Substitutions in a minibinder against a plant kinase

How can a small protein hold on to a stretch of strand and loop where backbone hydrogen-bonding groups, hydrophobic side chains and charges lie close together? Polar groups that give up water need new partners, while nonpolar surfaces need a matching shape. Here the target is a putative non-specific serine/threonine protein kinase from Rosoideae, and the binder has 64 residues. All structures and outcomes described are computed, not measured in a laboratory.

Target sequence: MPTLFLHFFLFLFTTTVTNLIPVVHSNYIEAQQQSLLHFKKSLDVTHSNPTKLITWNSSTDCCSWLGVTCSTNGRVVGLDLSGEHFSNRNIDNSSSLFQLQHLQSLNLAYNNFLGSSIPSAIEKLANLRYLNLSEAFFFWANSH

Starting binder: MSFTIRPVPADTPVEEDDDTVAVLLSERGVAIEIELDGDDLQVQAGTPVDEDEADGKLVIERVD

Modelled complex:
Amino acid sequence: MPTLFLHFFLFLFTTTVTNLIPVVHSNYIEAQQQSLLHFKKSLDVTHSNPTKLITWNSSTDCCSWLGVTCSTNGRVVGLDLSGEHFSNRNIDNSSSLFQLQHLQSLNLAYNNFLGSSIPSAIEKLANLRYLNLSEAFFFWANSH
Amino acid sequence: MSFTIRPVPADTPVEEDDDTVAVLLSERGVAIEIELDGDDLQVQAGTPVDEDEADGKLVIERVD
């Protein structure tokens, strides 16, 4: 019966390998989840009716959140909070948004950033290929 | 392939080339899409902005 014993060990090995994939994905998600939740905490939603941000919580995988797109490796590559109508008057270089270094697409259109300039830390998002700040009311640092 | 996006004042001189593009900004914001056409950096921007109406620039620069 050595072949039956080998099948049993192969089955256990296969099960163990499958379980490792979720653990690696969870490590990326936990760090990114905290960055996204810290960003959400900075937003004023008292006069908004958010439809995406309400799905963001510490009990779920951030790759399942509305407005969040992840790669197959579990990295956040897209963030679309357009039209959530939140306010953020004091975004700066310390924002946890700029810790999402794999971000390729950022859409913050139709939200209220009045009183803030675009932080220079946006240059840390070196993978960014789509940026939408339409009607976001960023104050541009330009005066003579 | 990596790019930096730098917000700068509207009157900042920028030498555009295959690796550097500047996009004018107004208070209405912008939507941009960054691509490579072969080795050339291409940036598609939404609404065109006249230099007299610009409040700032985004300088997009290829870093590798």
């Amino acid at each position: 019966m050595p072949t039956l014993f080998l099948h049993f060990f192969l089955f256990l090995f296969t099960t163990t390998v499958t379980n490792l994939i979720p653990v690696v994905h969870s490590n990326y998600i936990e760090a990114q989840q905290q960055s996204l939740l810290h960003f959400k905490k900075s937003l004023d939603v008292t006069h908004s009716n958010p439809t995406k941000l309400i799905t963001w919580n510490s009990s779920t995988d951030c790759c399942s959140w509305l407005g969040v797109t992840c790669s197959t490796n579990g990295r956040v590559v897209g963030l679309d909070l357009s039209g959530e109508h939140f306010s953020n008057r004091n975004i700066d270089n310390s924002s946890s948004l700029f810790q999402l270094q794999h971000l390729q697409s950022l859409n913050l259109a139709y939200n209220n950033f009045l009183g803030s300039s675009i932080p220079s830390a946006i240059e840390k998002l070196a993978n960014l290929r789509y940026l939408n700040l339409s009607e976001a009311f960023f104050f541009w640092a330009n005066s003579h | 392939m990596s790019f930096t996006i730098r917000p700068v004042p509207a009157d900042t001189p920028v030498e555009e080339d295959d690796d550097t593009v500047a996009v004018l900004l107004s208070e209405r914001g912008v939507a941009i899409e960054i691509e490579l056409d072969g080795d050339d950096l291409q940036v598609q921007a939404g609404t065109p902005v006249d230099e007299d109406e610009a409040d700032g620039k985004l300088v997009i620069e290829r870093v590798d």

At the start, the binder's first strand lies against target residues between Ile118 and Leu131. Its third strand and the preceding loop form backbone hydrogen bonds along the target from Arg129 to Glu135. Each trial makes one substitution in the parent, the best design so far, and only a substitution that scores above the parent is carried forward.

Trial 1. What does P9Q do in the binder's first strand?

Result: It scores level with the parent. Pro9 has no steady target contact, whereas glutamine touches and hydrogen-bonds to target Asn142, and binder Arg6 meets target Glu123. These added contacts bring no predicted benefit.

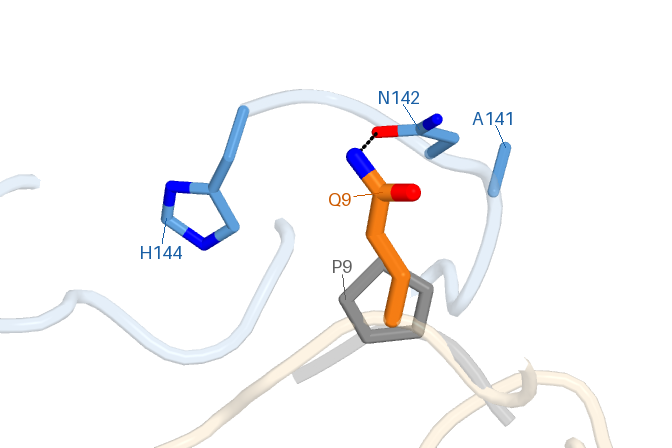
P9Q beside target Ala141, Asn142 and His144, with the old side chain gray, the new one orange and target residues blue. In every panel, a dashed line is a polar contact in that particular model; the text counts only contacts that most of the models share.

Trial 2. How does F3L, earlier in that strand, fare?

Result: It scores above the parent and is carried forward. Both residues make a backbone hydrogen bond with target Ala126, but leucine also rests against it, suggesting a better fit than the ring allows. Elsewhere, binder Ile5 gains a backbone bond with target Glu123, while binder Glu33 and Leu36 meet target Tyr130 and Arg129, respectively.

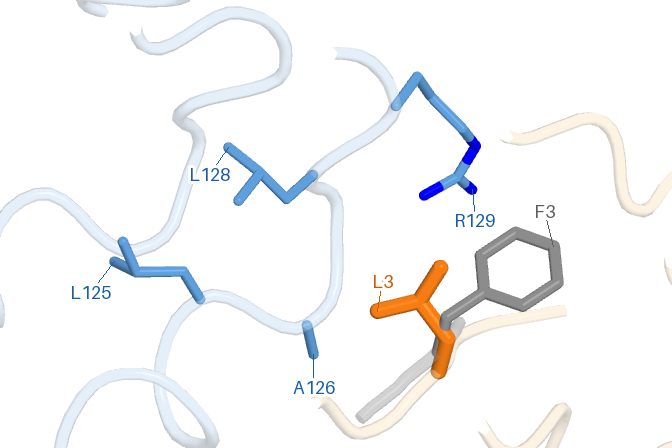
F3L with target Leu125, Ala126, Leu128 and Arg129.

Trial 3. What follows from R28L, in the loop before the third strand?

Result: The variant is far inferior by the score. Arg28 makes both a salt bridge and a backbone hydrogen bond with target Glu135; leucine keeps no steady contact. The binder shifts, and its Ile32 stops packing against target Leu131, so this loop probably helps anchor the strand.

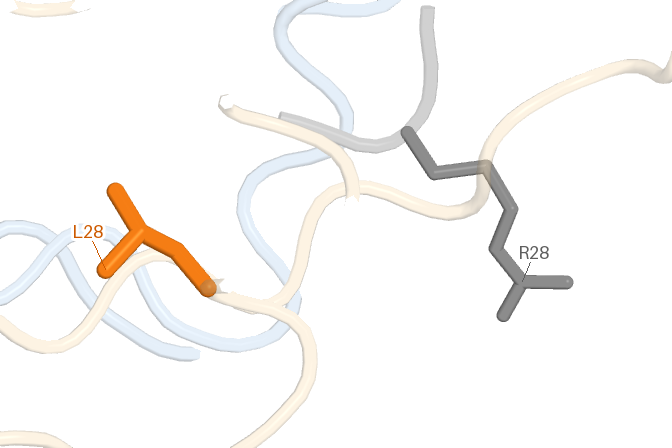
R28L, with the parent superimposed on the variant's pose.

Trial 4. What is the effect of I32L in the third strand?

Result: The score is essentially unchanged, and isoleucine stays. Leucine preserves the backbone hydrogen bond with target Leu131 but loses the packing against it. A hydrophobic side chain of the same size appears sufficient.

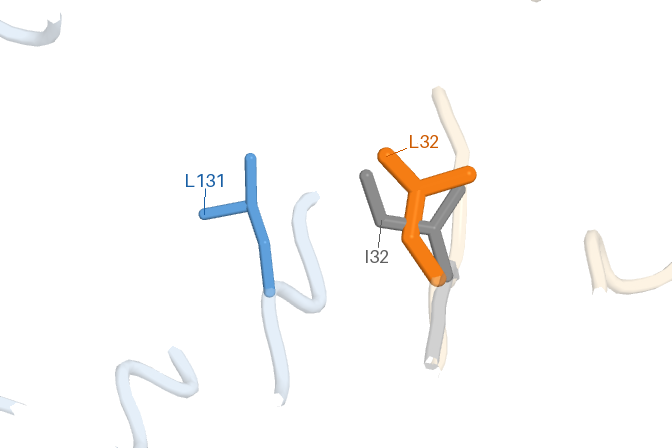
I32L beside target Leu131.

Trial 5. How does P7V in the first strand compare?

Result: It scores below the parent. Proline sits against target Ile118, Ser120 and Ile122; valine keeps Ile118 and trades the others for Trp140. Binder Ile5 also loses its backbone bond with target Glu123. The proline ring may suit this surface in both shape and rigidity.

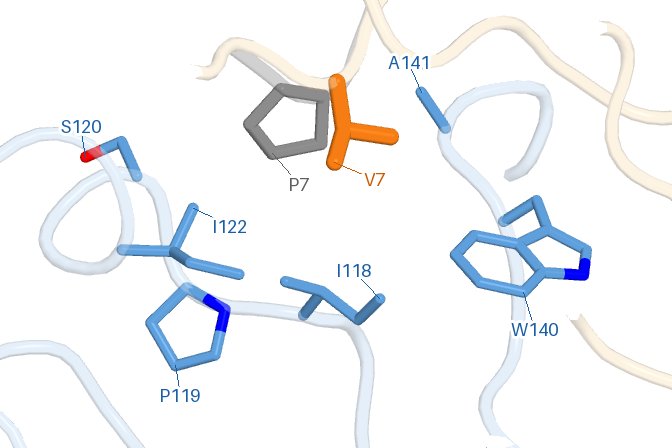
P7V with target Ile118, Ser120, Ile122 and Trp140.

Trial 6. What happens with I32N in the third strand?

Result: This design scores far below the parent. Isoleucine lies against target Leu131 and bonds to its backbone, but the variant cannot be placed reliably on the target, so its contacts are unknown. Since leucine is tolerated, the likely problem is a polar amide facing a hydrophobic partner.

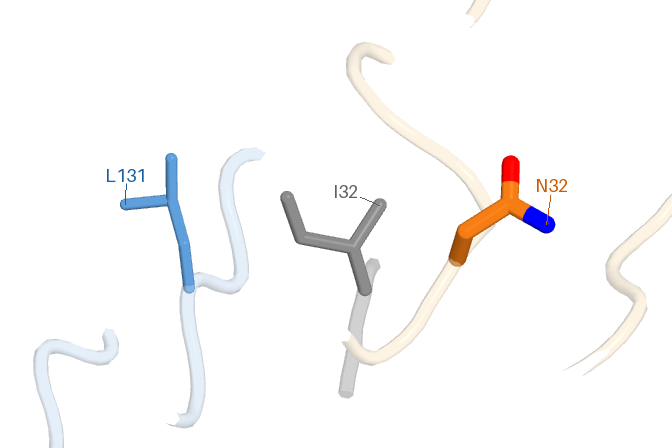
I32N beside target Leu131, with the variant superimposed on the parent's pose.

Trial 7. What does I34A do further along that strand?

Result: By the score, it is inferior. Ile34 contacts target Arg129 and bonds to its backbone; alanine bonds to the backbone of target Leu131 instead, as the binder shifts. Binder Met1 and Ser2 gain contacts, but Leu3 and Ile5 lose their backbone bonds, and Ile5 leaves target Leu128. Isoleucine's bulk may keep the strands in register.

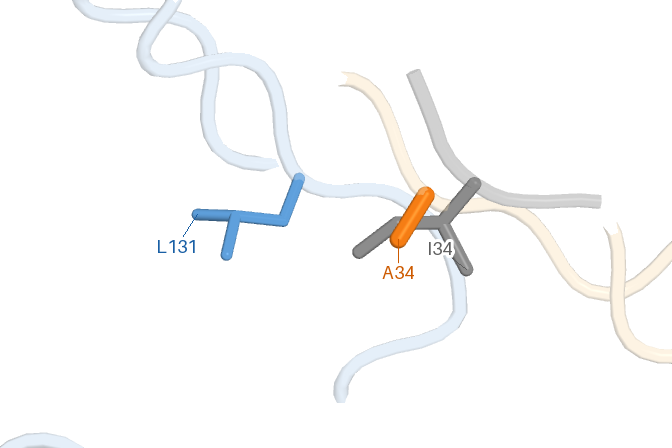
I34A beside target Leu131, with the parent superimposed on the variant's pose.

Trial 8. How does L25I in the second strand fare?

Result: It is superior by the score and joins F3L in the parent. Both side chains lie against target Trp140. Binder Ile5 loses its backbone bond with target Glu123, and binder Glu33 eases away from target Tyr130, so the contacts do not explain the gain. Isoleucine's branching near the backbone generally favors strands, which may contribute.

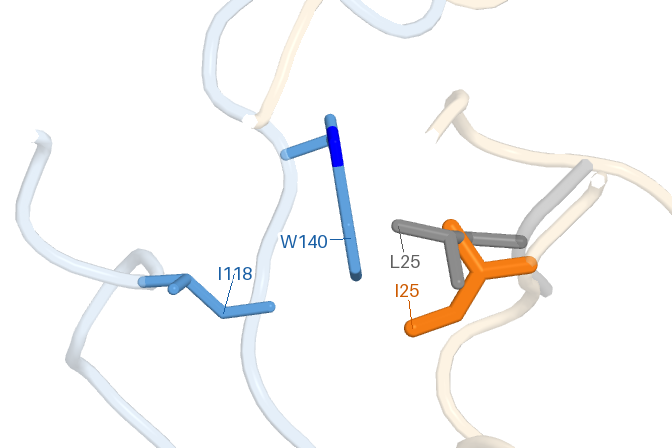
L25I with target Ile118 and Trp140.

Trial 9. What is the effect of R28D in the binder's loop?

Result: The variant scores below the parent. Aspartate keeps the backbone bond with target Glu135 but replaces the salt bridge with neighboring negative charges. Binder Glu27 loses a backbone bond with target Phe137, while binder Val30 gains one with target Ser134. Both replacements for arginine forfeit the salt bridge; aspartate may cost less than leucine because the backbone bond to Glu135 survives.

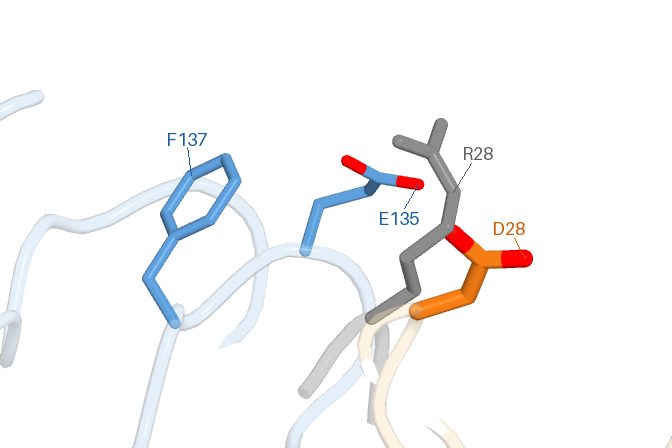
R28D with target Glu135 and Phe137.

Trial 10. What does P7V do now that the parent carries F3L/L25I?

Result: Again it is inferior by the score. Valine keeps target Ile118 and exchanges Ser120 and Ile122 for Trp140, while binder Glu33 regains target Tyr130. This parent already lacks the bond from Ile5 to target Glu123, which points to proline's own fit as the common factor.

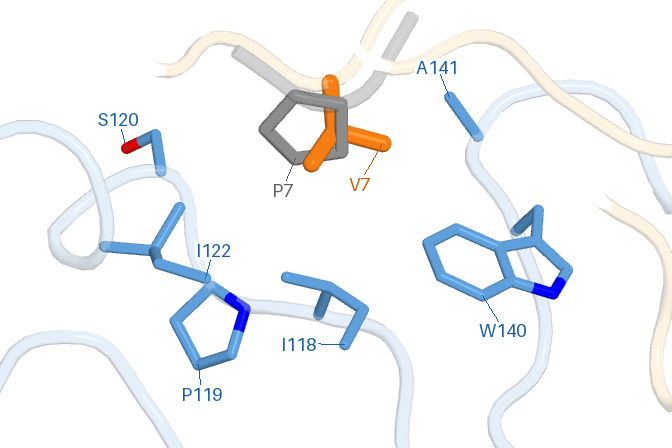
P7V among target Ile118, Ser120, Ile122 and Trp140.

Trial 11. What follows from L36Y, in the loop after the third strand?

Result: Tyrosine scores below leucine. Leu36 rests against target Arg129, whereas tyrosine finds no lasting partner, and binder Ser2 loses contact with target Ala126. The larger ring probably cannot settle where leucine does.

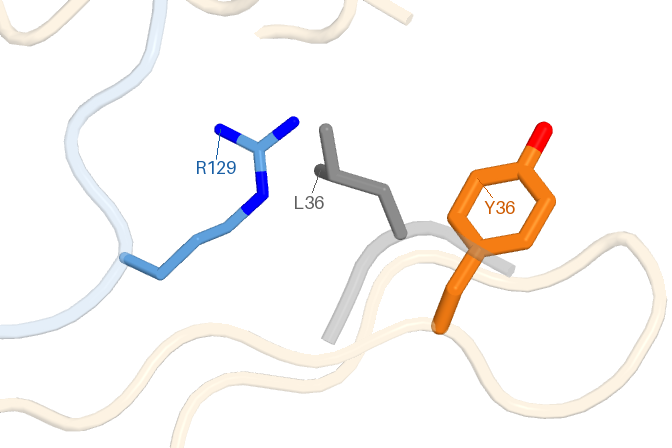
L36Y beside target Arg129.

Trial 12. How does A31F in the third strand compare?

Result: It scores far below the parent. Both residues touch target Asn132, and the binder even gains backbone bonds with target Glu123 and Ser134 and packing with Tyr130. These contacts leave the drop unexplained, though a phenyl ring may crowd a space suited to a methyl group.

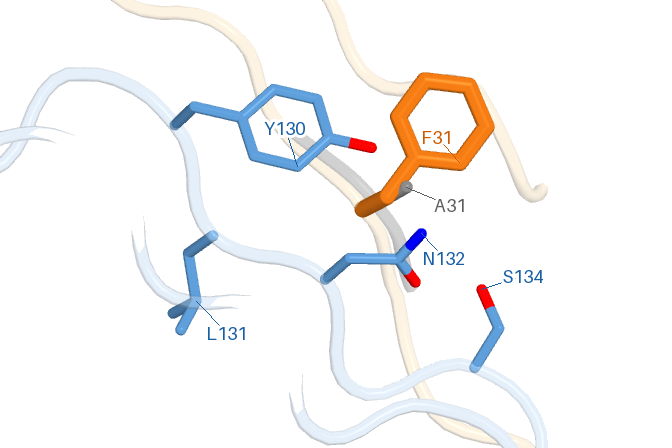
A31F with target Tyr130, Leu131, Asn132 and Ser134.

Trial 13. What happens with E16P in a binder loop?

Result: Variant and parent score about the same. Neither residue holds a contact with the target, consistent with a position that matters little to the interface.

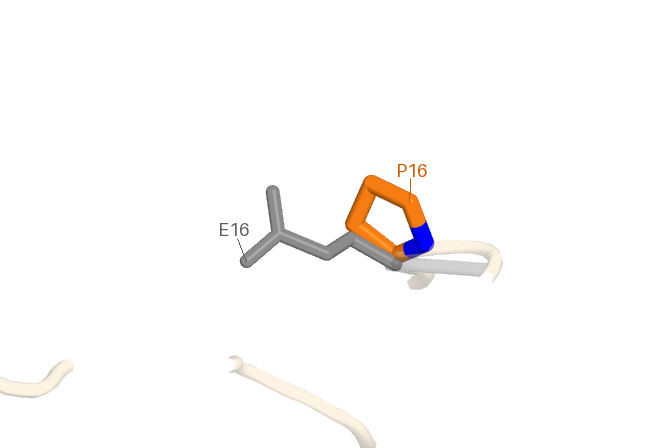
E16P in the binder.

Trial 14. What does E33R do in the third strand?

Result: The substitution is inferior by the score. Glutamate only grazes target Arg129 and Tyr130, while arginine lies against Tyr130. Bringing a positive charge near target Arg129 may outweigh that added packing.

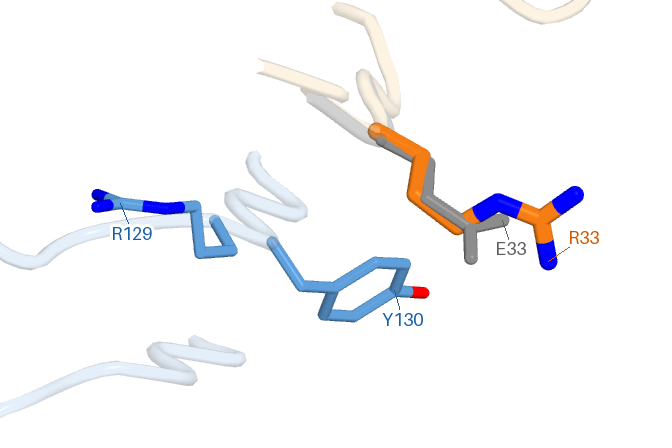
E33R with target Arg129 and Tyr130.

Trial 15. What is the effect of L3Y in the first strand?

Result: The design scores far below the parent. Like phenylalanine, tyrosine keeps the backbone bond with target Ala126 without leucine's packing. Binder Leu36 leaves target Arg129, although binder Ile5 gains contacts with target Glu123 and Leu131. An aromatic ring seems to fit poorly, and the hydroxyl may add a cost.

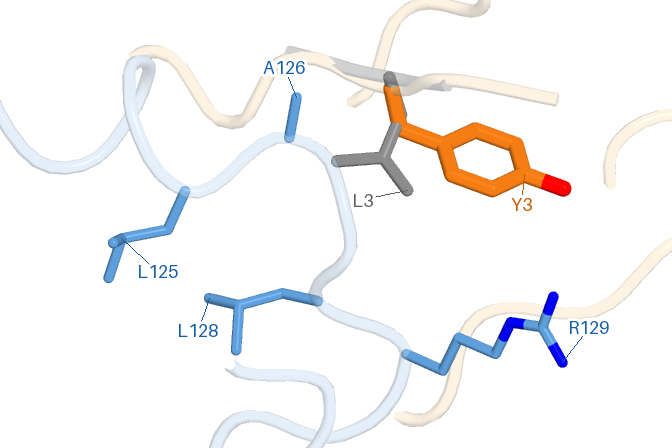
L3Y with target Leu125, Ala126, Leu128 and Arg129.

Trial 16. How does L3H fare at the same position?

Result: Histidine is inferior to leucine by the score. It touches target Asn127 and hydrogen-bonds to the backbone of Leu128, but gives up both interactions with Ala126, which binder Ser2 also leaves. The new polar contact apparently fails to compensate.

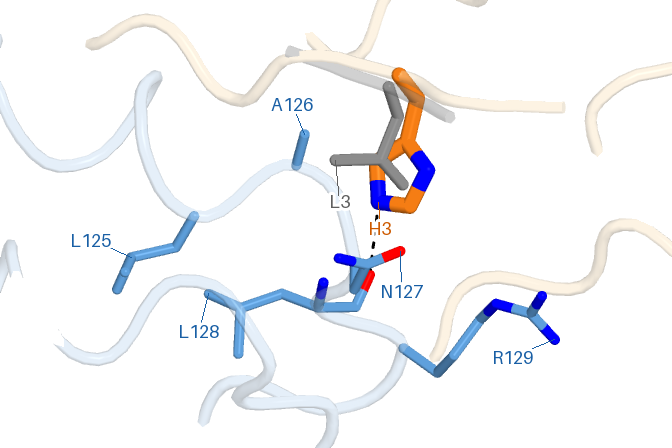
L3H with target Ala126, Asn127 and Leu128.

The best design is F3L/L25I, which scores far above the start and has a confidently predicted interface.

Final binder: MSLTIRPVPADTPVEEDDDTVAVLISERGVAIEIELDGDDLQVQAGTPVDEDEADGKLVIERVD

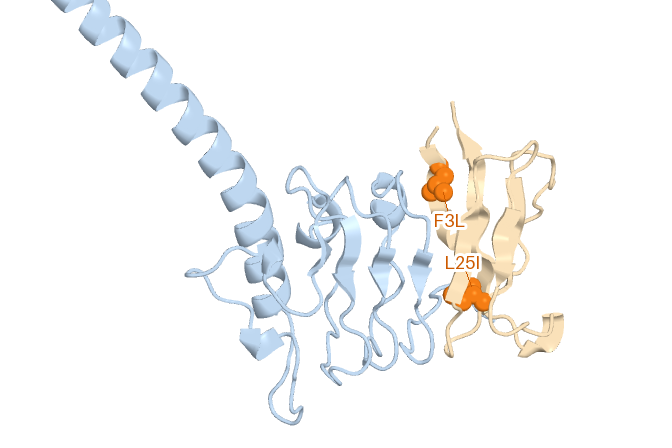
The final complex, with the target pale blue, the binder pale orange and the F3L/L25I side chains as orange spheres.

The predictions favor a binder that pairs its backbone with target Ala126, Arg129, Leu131, Leu133, Glu135 and Phe137, supported by aliphatic side chains. They favor binder Leu3 against target Ala126, Pro7 against target Ile118, Ser120 and Ile122, and Ile25 against target Trp140. Along the binder's third strand and its flanking loops, they favor positive Arg28 opposite target Glu135, small Ala31 at target Asn132, isoleucine or leucine at position 32, and Ile34 and Leu36 against target Arg129.

In the binder, the predictions discourage aromatic rings at positions 3, 31 and 36, valine at 7, leucine or aspartate at 28, a polar amide at 32, arginine at 33 and shortening to alanine at 34. Extra contacts alone do not ensure better predicted binding; shape and charge appear to matter more.